# Minibinder mutations against a Phycisphaerae lipocalin-like domain-containing protein

Target sequence: MLRLRSTVALGLLLALPACTTSFRTSDLDGTWIGRDHTINSRGQSVTSKEIVLQVDDNGLINGTTTWALIDGAGGNDGDAPVAGDTEDIIGVFDATSGEFYLVETEERGFWRGRMLSRDRIQAFLVQSGDKPVAAVVRLQRRTD

Starting binder: SDDAARKMRNEEISAMLEDLIEEAKSDNQRQLLKRLLEEFLKNIDDDKVADKVRRIAALAAEFIEEEERER

This is the structural model for those sequences.
């Protein structure tokens, strides 16, 4: 009476749920570049953006963001509009979800993003206060 | 020495910005780039300002070149 050997199919089903993470913490490390539309209190701009991220084994991030005006209103930085800027950032990355958050260390801007693949990320950039900014940012990994 | 290297860097940055100003497609963009150049020149001995301005100028130029290459 050893004909109840249907347990093999059950073993295969139990293996699938264990491999759901598609990213490692190092997958967000690197340089990311793209172009987007940005809106601020001056109006609309087309900007290029570069984000340089250094991500450690605990998912902690140090880096910089740089943007440069391609067309439009330009940035707001005090008394006059500006054509670009660089900001230092810190942040966190959760490799299980692929989500990350960045905060600018000298402005009130933050980024909420996610990895779309190993080579593409998407984020919302928002900054409140007297220099409001909003953008949807899509960036690709820069290979050197 | 360091002064000679800084001078060469500054000439390179000024040349990049002048090229971007010449290629600007709108009066607003041109005016903003001219302001960036003026701020750079006012702070020409500040290595942090120079590095920031270089990164901004390089990023702007790189996107123009990438678009032309991918057409």
């Amino acid at each position: 009476m050893l004909r109840l050997r249907s347990t093999v199919a059950l073993g295969l089903l139990l293996a699938l749920p264990a491999c759901t993470t598609s990213f490692r913490t190092s997958d967000l490390d690197g340089t990311w570049i793209g172009r987007d539309h940005t809106i601020n209190s001056r109006g609309q701009s087309v900007t290029s953006k570069e984000i340089v991220l250094q991500v450690d084994d605990n998912g902690l991030i140090n880096g910089t963001t740089t943007w440069a005006l391609i067309d439009g209103a330009g940035g707001n930085d005090g008394d006059a509009p500006v054509a670009g800027d660089t900001e230092d950032i810190i942040g966190v990355f959760d490799a299980t979800s692929g989500e990350f958050y960045l905060v600018e260390t000298e402005e009130r801007g933050f980024w909420r993003g996610r990895m779309l693949s190993r080579d593409r990320i998407q984020a919302f950039l928002v900054q409140s206060g007297d220099k409001p900014v909003a953008a949807v940012v899509r960036l690709q990994r820069r290979t050197d | 020495s360091d002064d000679a290297a800084r001078k060469m860097r500054n000439e390179e940055i000024s040349a990049m910005l002048e090229d971007l100003i010449e290629e600007a497609k709108s009066d607003n963009q041109r005016q903003l780039l001219k302001r960036l150049l003026e701020e750079f020149l006012k702070n020409i001995d500040d290595d942090k300002v120079a590095d920031k301005v270089r990164r901004i100028a390089a990023l702007a130029a790189e996107f123009i070149e990438e678009e032309e290459r991918e057409r």

All structures and binding effects described here were predicted by computation, and none were measured.

## K7R and E62D

Together, the binder mutations K7R and E62D left predicted binding essentially unchanged. Position 7, in helix 1, had no lasting target contact with either residue. In helix 3, E62 formed a salt bridge with target R142, whereas the shorter D62 only grazed target I33 and R142, suggesting that the bridge mattered little. The starting design remained the template.

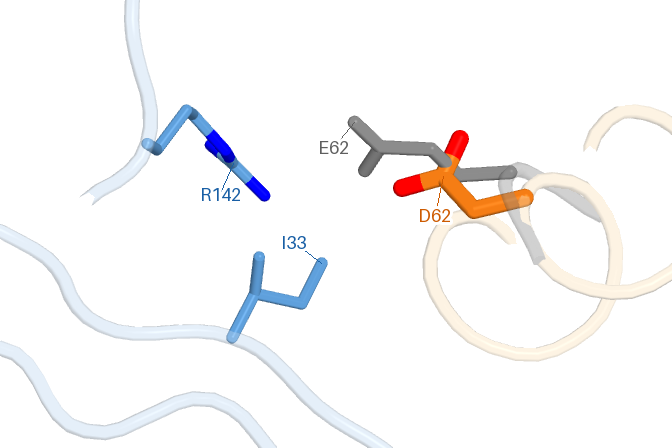
E62D beside target I33 and R142, with the old side chain gray, the new one orange and target residues blue. Dashes in these pictures mark polar contacts in a single prediction; the discussion ignores those that don't recur across predictions.

## A60F

A60F, in helix 3, was predicted to be harmful and was dropped. The alanine lay at the edge of contact with target S48, A68, L69 and I70. The variant could not be placed reliably on the target, perhaps because this template did not readily accommodate the ring.

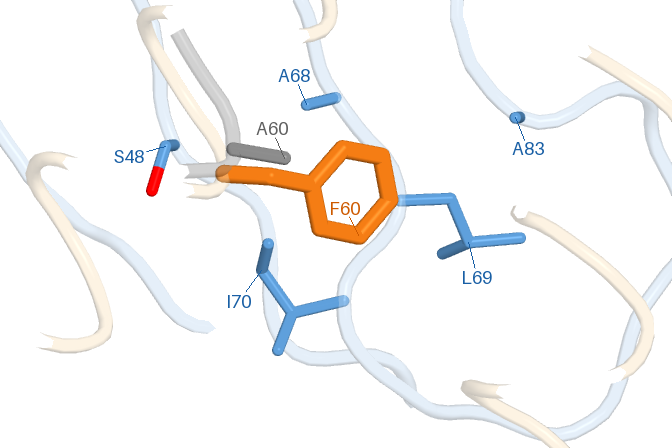
A60F near target S48, A68, L69, I70 and A83.

## Q29V

Q29V was expected to enhance affinity. In helix 2, Q29 had hydrogen-bonded to the backbone of target I70. Valine instead packed against target L69 and D71, and binder K25 gained contact with D71. Compact nonpolar packing apparently suited this strand better than a hydrogen bond from a flexible side chain. This variant became the template.

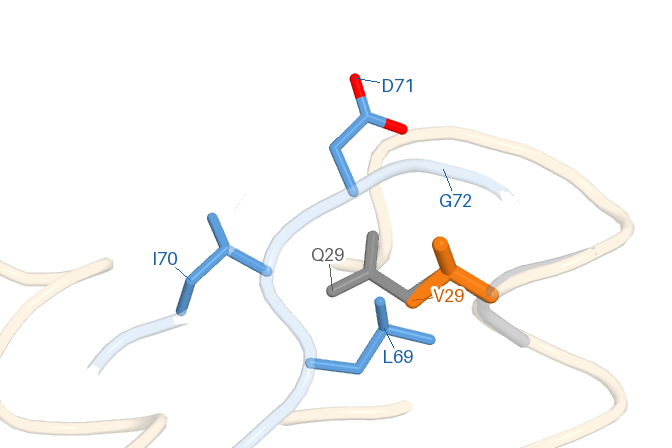
Q29V with target L69, I70, D71 and G72.

## V29S and I56N

Combining V29S with I56N sharply reduced predicted binding, so neither was kept. V29 had rested against target L69 and D71, and I56, in helix 3, against target A68, G84 and D85. No dependable bound arrangement emerged. Both mutations replaced hydrophobic packing groups with polar ones, a plausible cause, but their effects could not be separated.

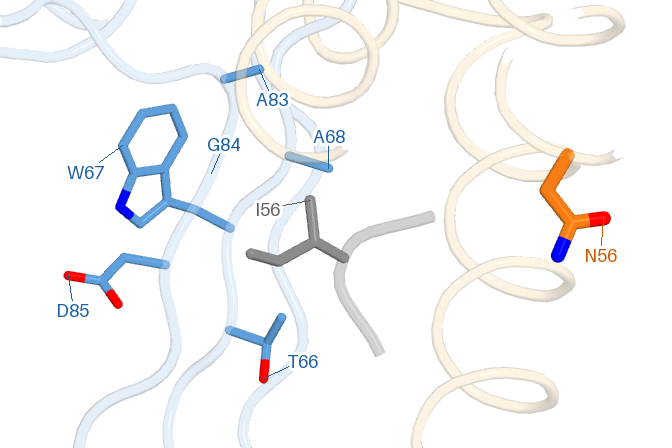
I56N laid onto the template's pose, near target A68, G84 and D85.

## I56M

I56M was expected to hurt binding. Methionine still lay against target G84 and D85 but lost the contact with A68. Hydrophobicity alone seemed insufficient here, and isoleucine's branched, less flexible shape probably fitted better. The template kept I56.

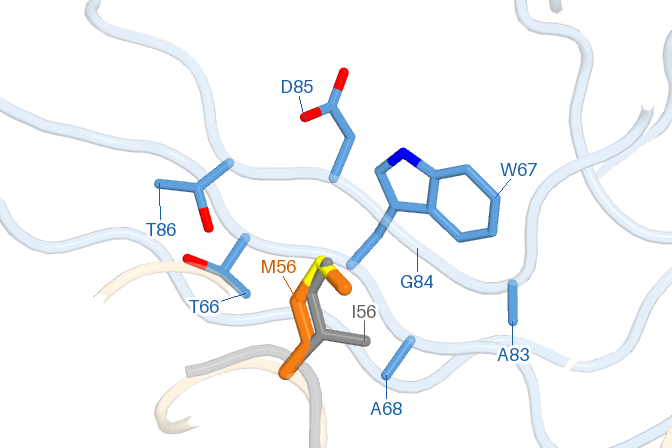
I56M among target A68, G84, D85 and neighboring residues.

## F63Y

With F63Y, predicted binding improved greatly. In the template, this helix 3 phenylalanine contacted target I33, G34, R35 and S48. Tyrosine retained R35 and S48 and reached I70 in place of the others, while binder K52 lost contact with target T86. A ring with a polar tip may suit this partly polar surface, but no hydroxyl hydrogen bond appeared, and the contacts hardly explained so large a gain. F63Y joined Q29V in the template.

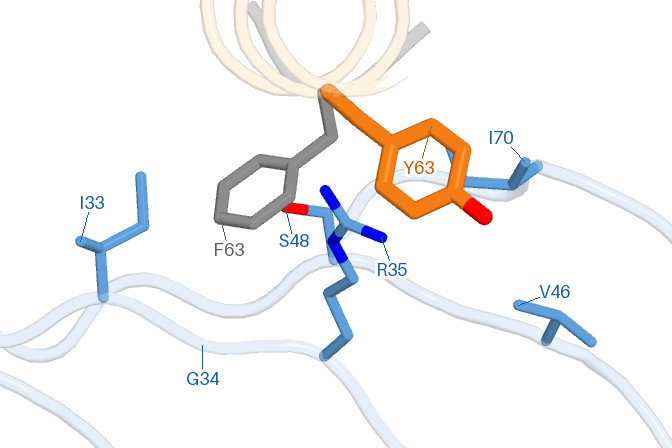
F63Y with target I33, G34, R35, V46, S48 and I70.

## R35A and K52V

The binder pair R35A and K52V was predicted to be very harmful and was discarded. Binder R35, in helix 2, had only brushed target P81, while K52, in helix 3, formed a salt bridge with target D85. The variant's position on the target was uncertain. Losing that charge pair could have been responsible, but neither mutation was tested alone.

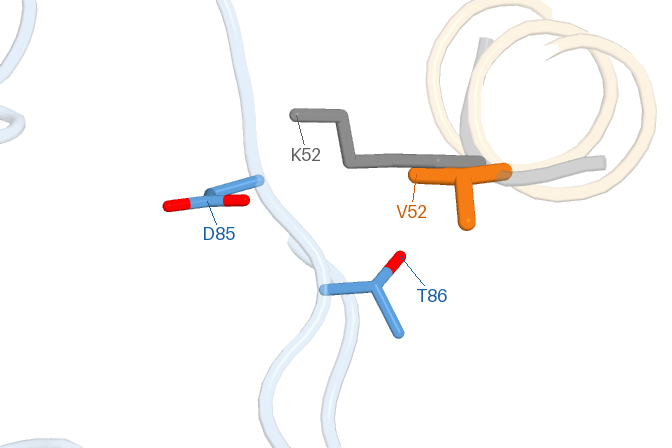
K52V superimposed on the template's pose, beside target D85 and T86.

## E70D

E70D was predicted to be harmless. Binder E70, near the end of helix 3, formed a salt bridge with target R35, and the shorter aspartate held no persistent contact. The bridge therefore looked dispensable, as solvent-exposed charge pairs often are. The template stayed as it was.

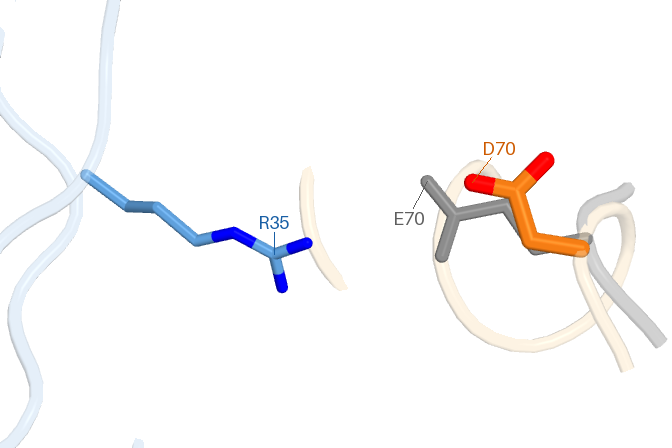
Binder E70D next to target R35.

## E62D

On its own, E62D left predicted binding about the same. The salt bridge with target R142 disappeared and nothing replaced it, again suggesting that it contributed little. The mutation was not adopted at this step.

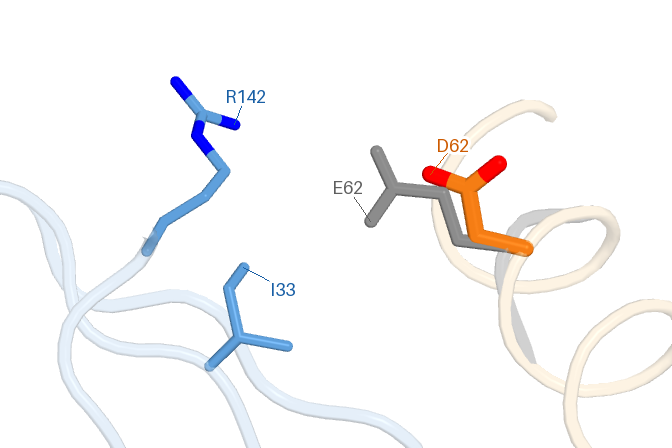
E62D near target I33 and R142.

## N28Q

N28Q was expected to reduce affinity. From helix 2, N28 hydrogen-bonded to the backbone of target loop residues G72 and A73. Glutamine kept the G72 bond but merely packed against A73. Its extra methylene may have made the amide harder to position against the loop, and the template retained N28.

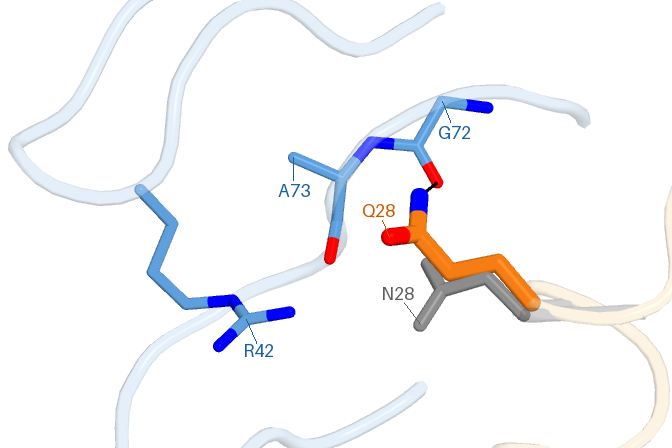
N28Q with target R42, G72 and A73.

## A60F with Q29V and F63Y in place

On this template, A60F was predicted to be neutral. Where alanine had skimmed target A68 and I70, phenylalanine packed against A68, L69, I70 and A83. Binder L36, K52 and R55 also gained contact with target A83, T86 and T66, respectively. However, binder K25 lost target D71, and N28 lost its hydrogen bonds to the loop.

The gains and losses may have canceled, and A60F was not kept. Its earlier predicted harm showed that a mutation's effect can depend on the surrounding sequence.

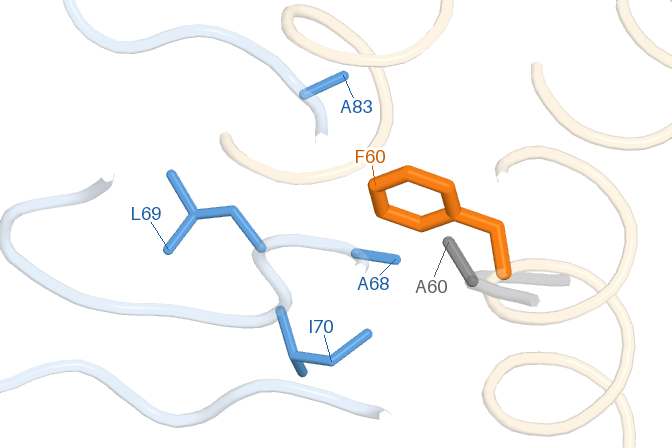
A60F beside target A68, L69, I70 and A83.

## L32Y

Predicted binding fell steeply with L32Y. In helix 2, L32 packed against target L69, P81 and A83. Tyrosine kept those contacts, added G74 and hydrogen-bonded to the A73 backbone, while binder N28 lost its own bond to A73. The larger ring may have crowded the loop, although the contacts did not fully account for the drop. Leucine stayed.

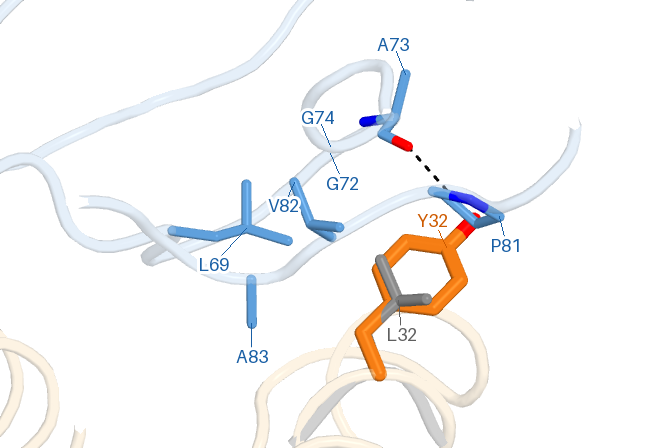
L32Y among target L69, A73, G74, P81 and A83.

## I56E

I56E was expected to hurt badly and was rejected. Isoleucine had covered target A68, G84 and D85, whereas the glutamate variant had no reliable binding geometry. A carboxylate here would probably be costly to bury and be repelled by D85.

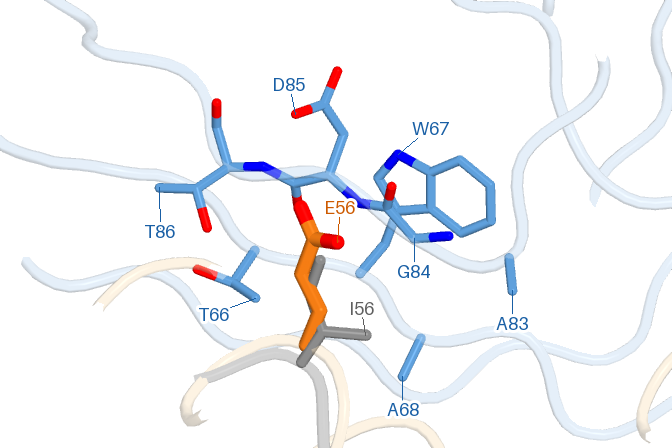
I56E placed on the template's pose, near target A68, G84 and D85.

## N28Q and K48R

N28Q together with K48R reduced predicted binding, and the template was unchanged. Binder position 48, in helix 3, made no sustained target contact as either residue. This time Q28 preserved the backbone bonds to target G72 and A73 and also packed on A73. The result resembled N28Q alone, so a missing hydrogen bond was unlikely to be the whole explanation for glutamine's poorer showing.

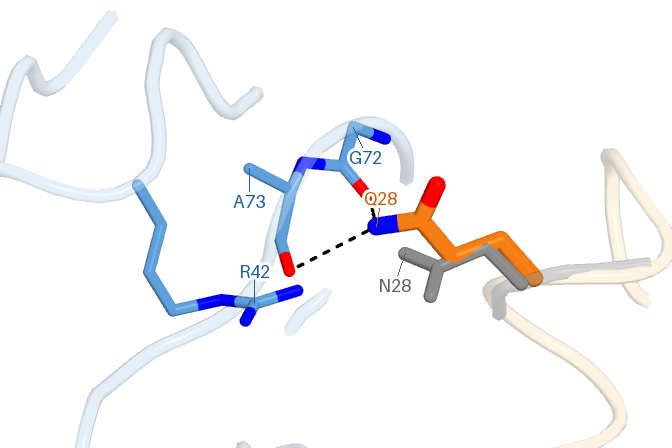
N28Q beside target R42, G72 and A73.

## A58R and E62D

A58R with E62D was predicted to be helpful, and both entered the template. Position 58, in helix 3, had no stable target contact before or after, and D62 again gave up the bridge to target R142. Since E62D alone had been neutral on the same template, the gain pointed to A58R, by itself or in concert with D62. The interface contacts offered no explanation.

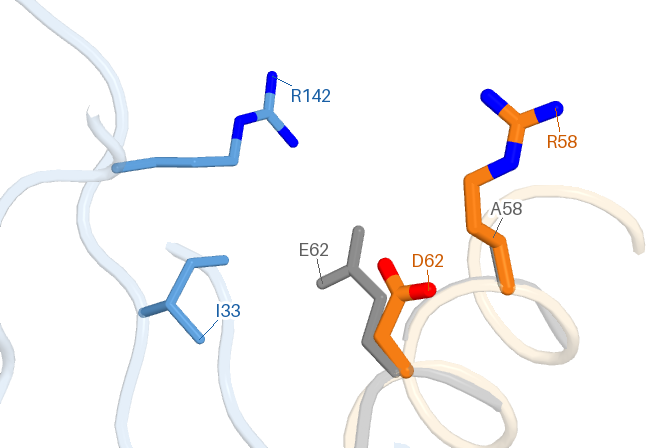
E62D and A58R, with target I33 and R142.

## M16Y

M16Y was expected to reduce affinity greatly and was not kept. Neither residue at this helix 1 position made steady contact with the target, yet binder K25 lost target I70 and binder E70 lost its bridge to target R35. The bulky ring may have disturbed the packing of the binder's own helices.

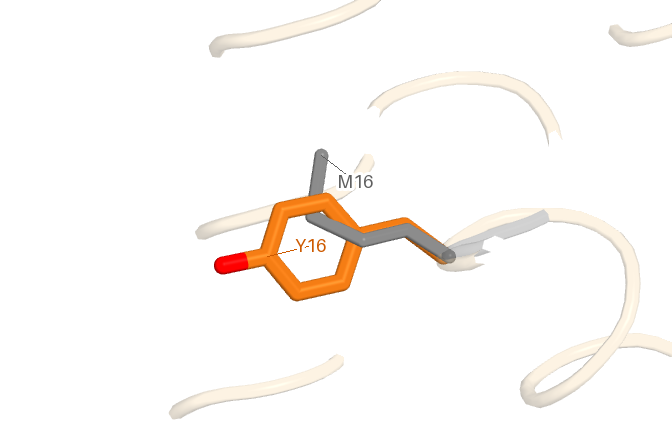
M16Y, with no target residue close enough to be drawn.

## The resulting design

The best design carried Q29V, A58R, E62D and F63Y. Its predicted binding was far better than the starting design's, and its interface was modelled with confidence.

Final binder: SDDAARKMRNEEISAMLEDLIEEAKSDNVRQLLKRLLEEFLKNIDDDKVADKVRRIARLAADYIEEEERER

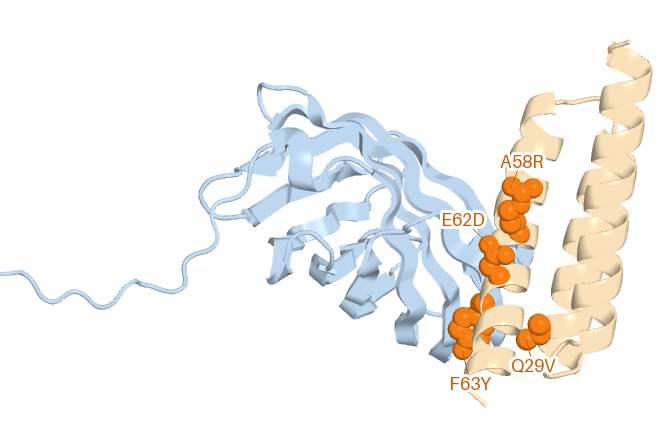
The final complex, with the target pale blue, the binder pale orange and side chains that differ from the start as orange spheres.

## What the predictions favor against this target

On binder helix 2, the predictions favored a short amide, N28, for the target's G72–A73 backbone, a compact hydrophobic V29 against L69 and D71, and an aliphatic L32 against P81 and A83.

On helix 3, they favored branched, nonpolar I56 over target A68, G84 and D85, and tyrosine at 63 against target R35, S48 and I70. Binder L59 packed across target S48–E50 and T66–A68, and R55 hydrogen-bonded to target T64, though neither was varied. Binder K52, paired with target D85, and binder R35, against target P81, are sensible to retain because replacing them together was predicted to be very harmful. Arginine at 58 was favored alongside D62, while the salt bridges from binder positions 62 and 70 appeared optional.

The predictions argued against glutamine at 28, tyrosine at 16 or 32, and methionine or especially glutamate at 56. Phenylalanine at 60 was neutral at best: added contacts did not by themselves improve predicted binding.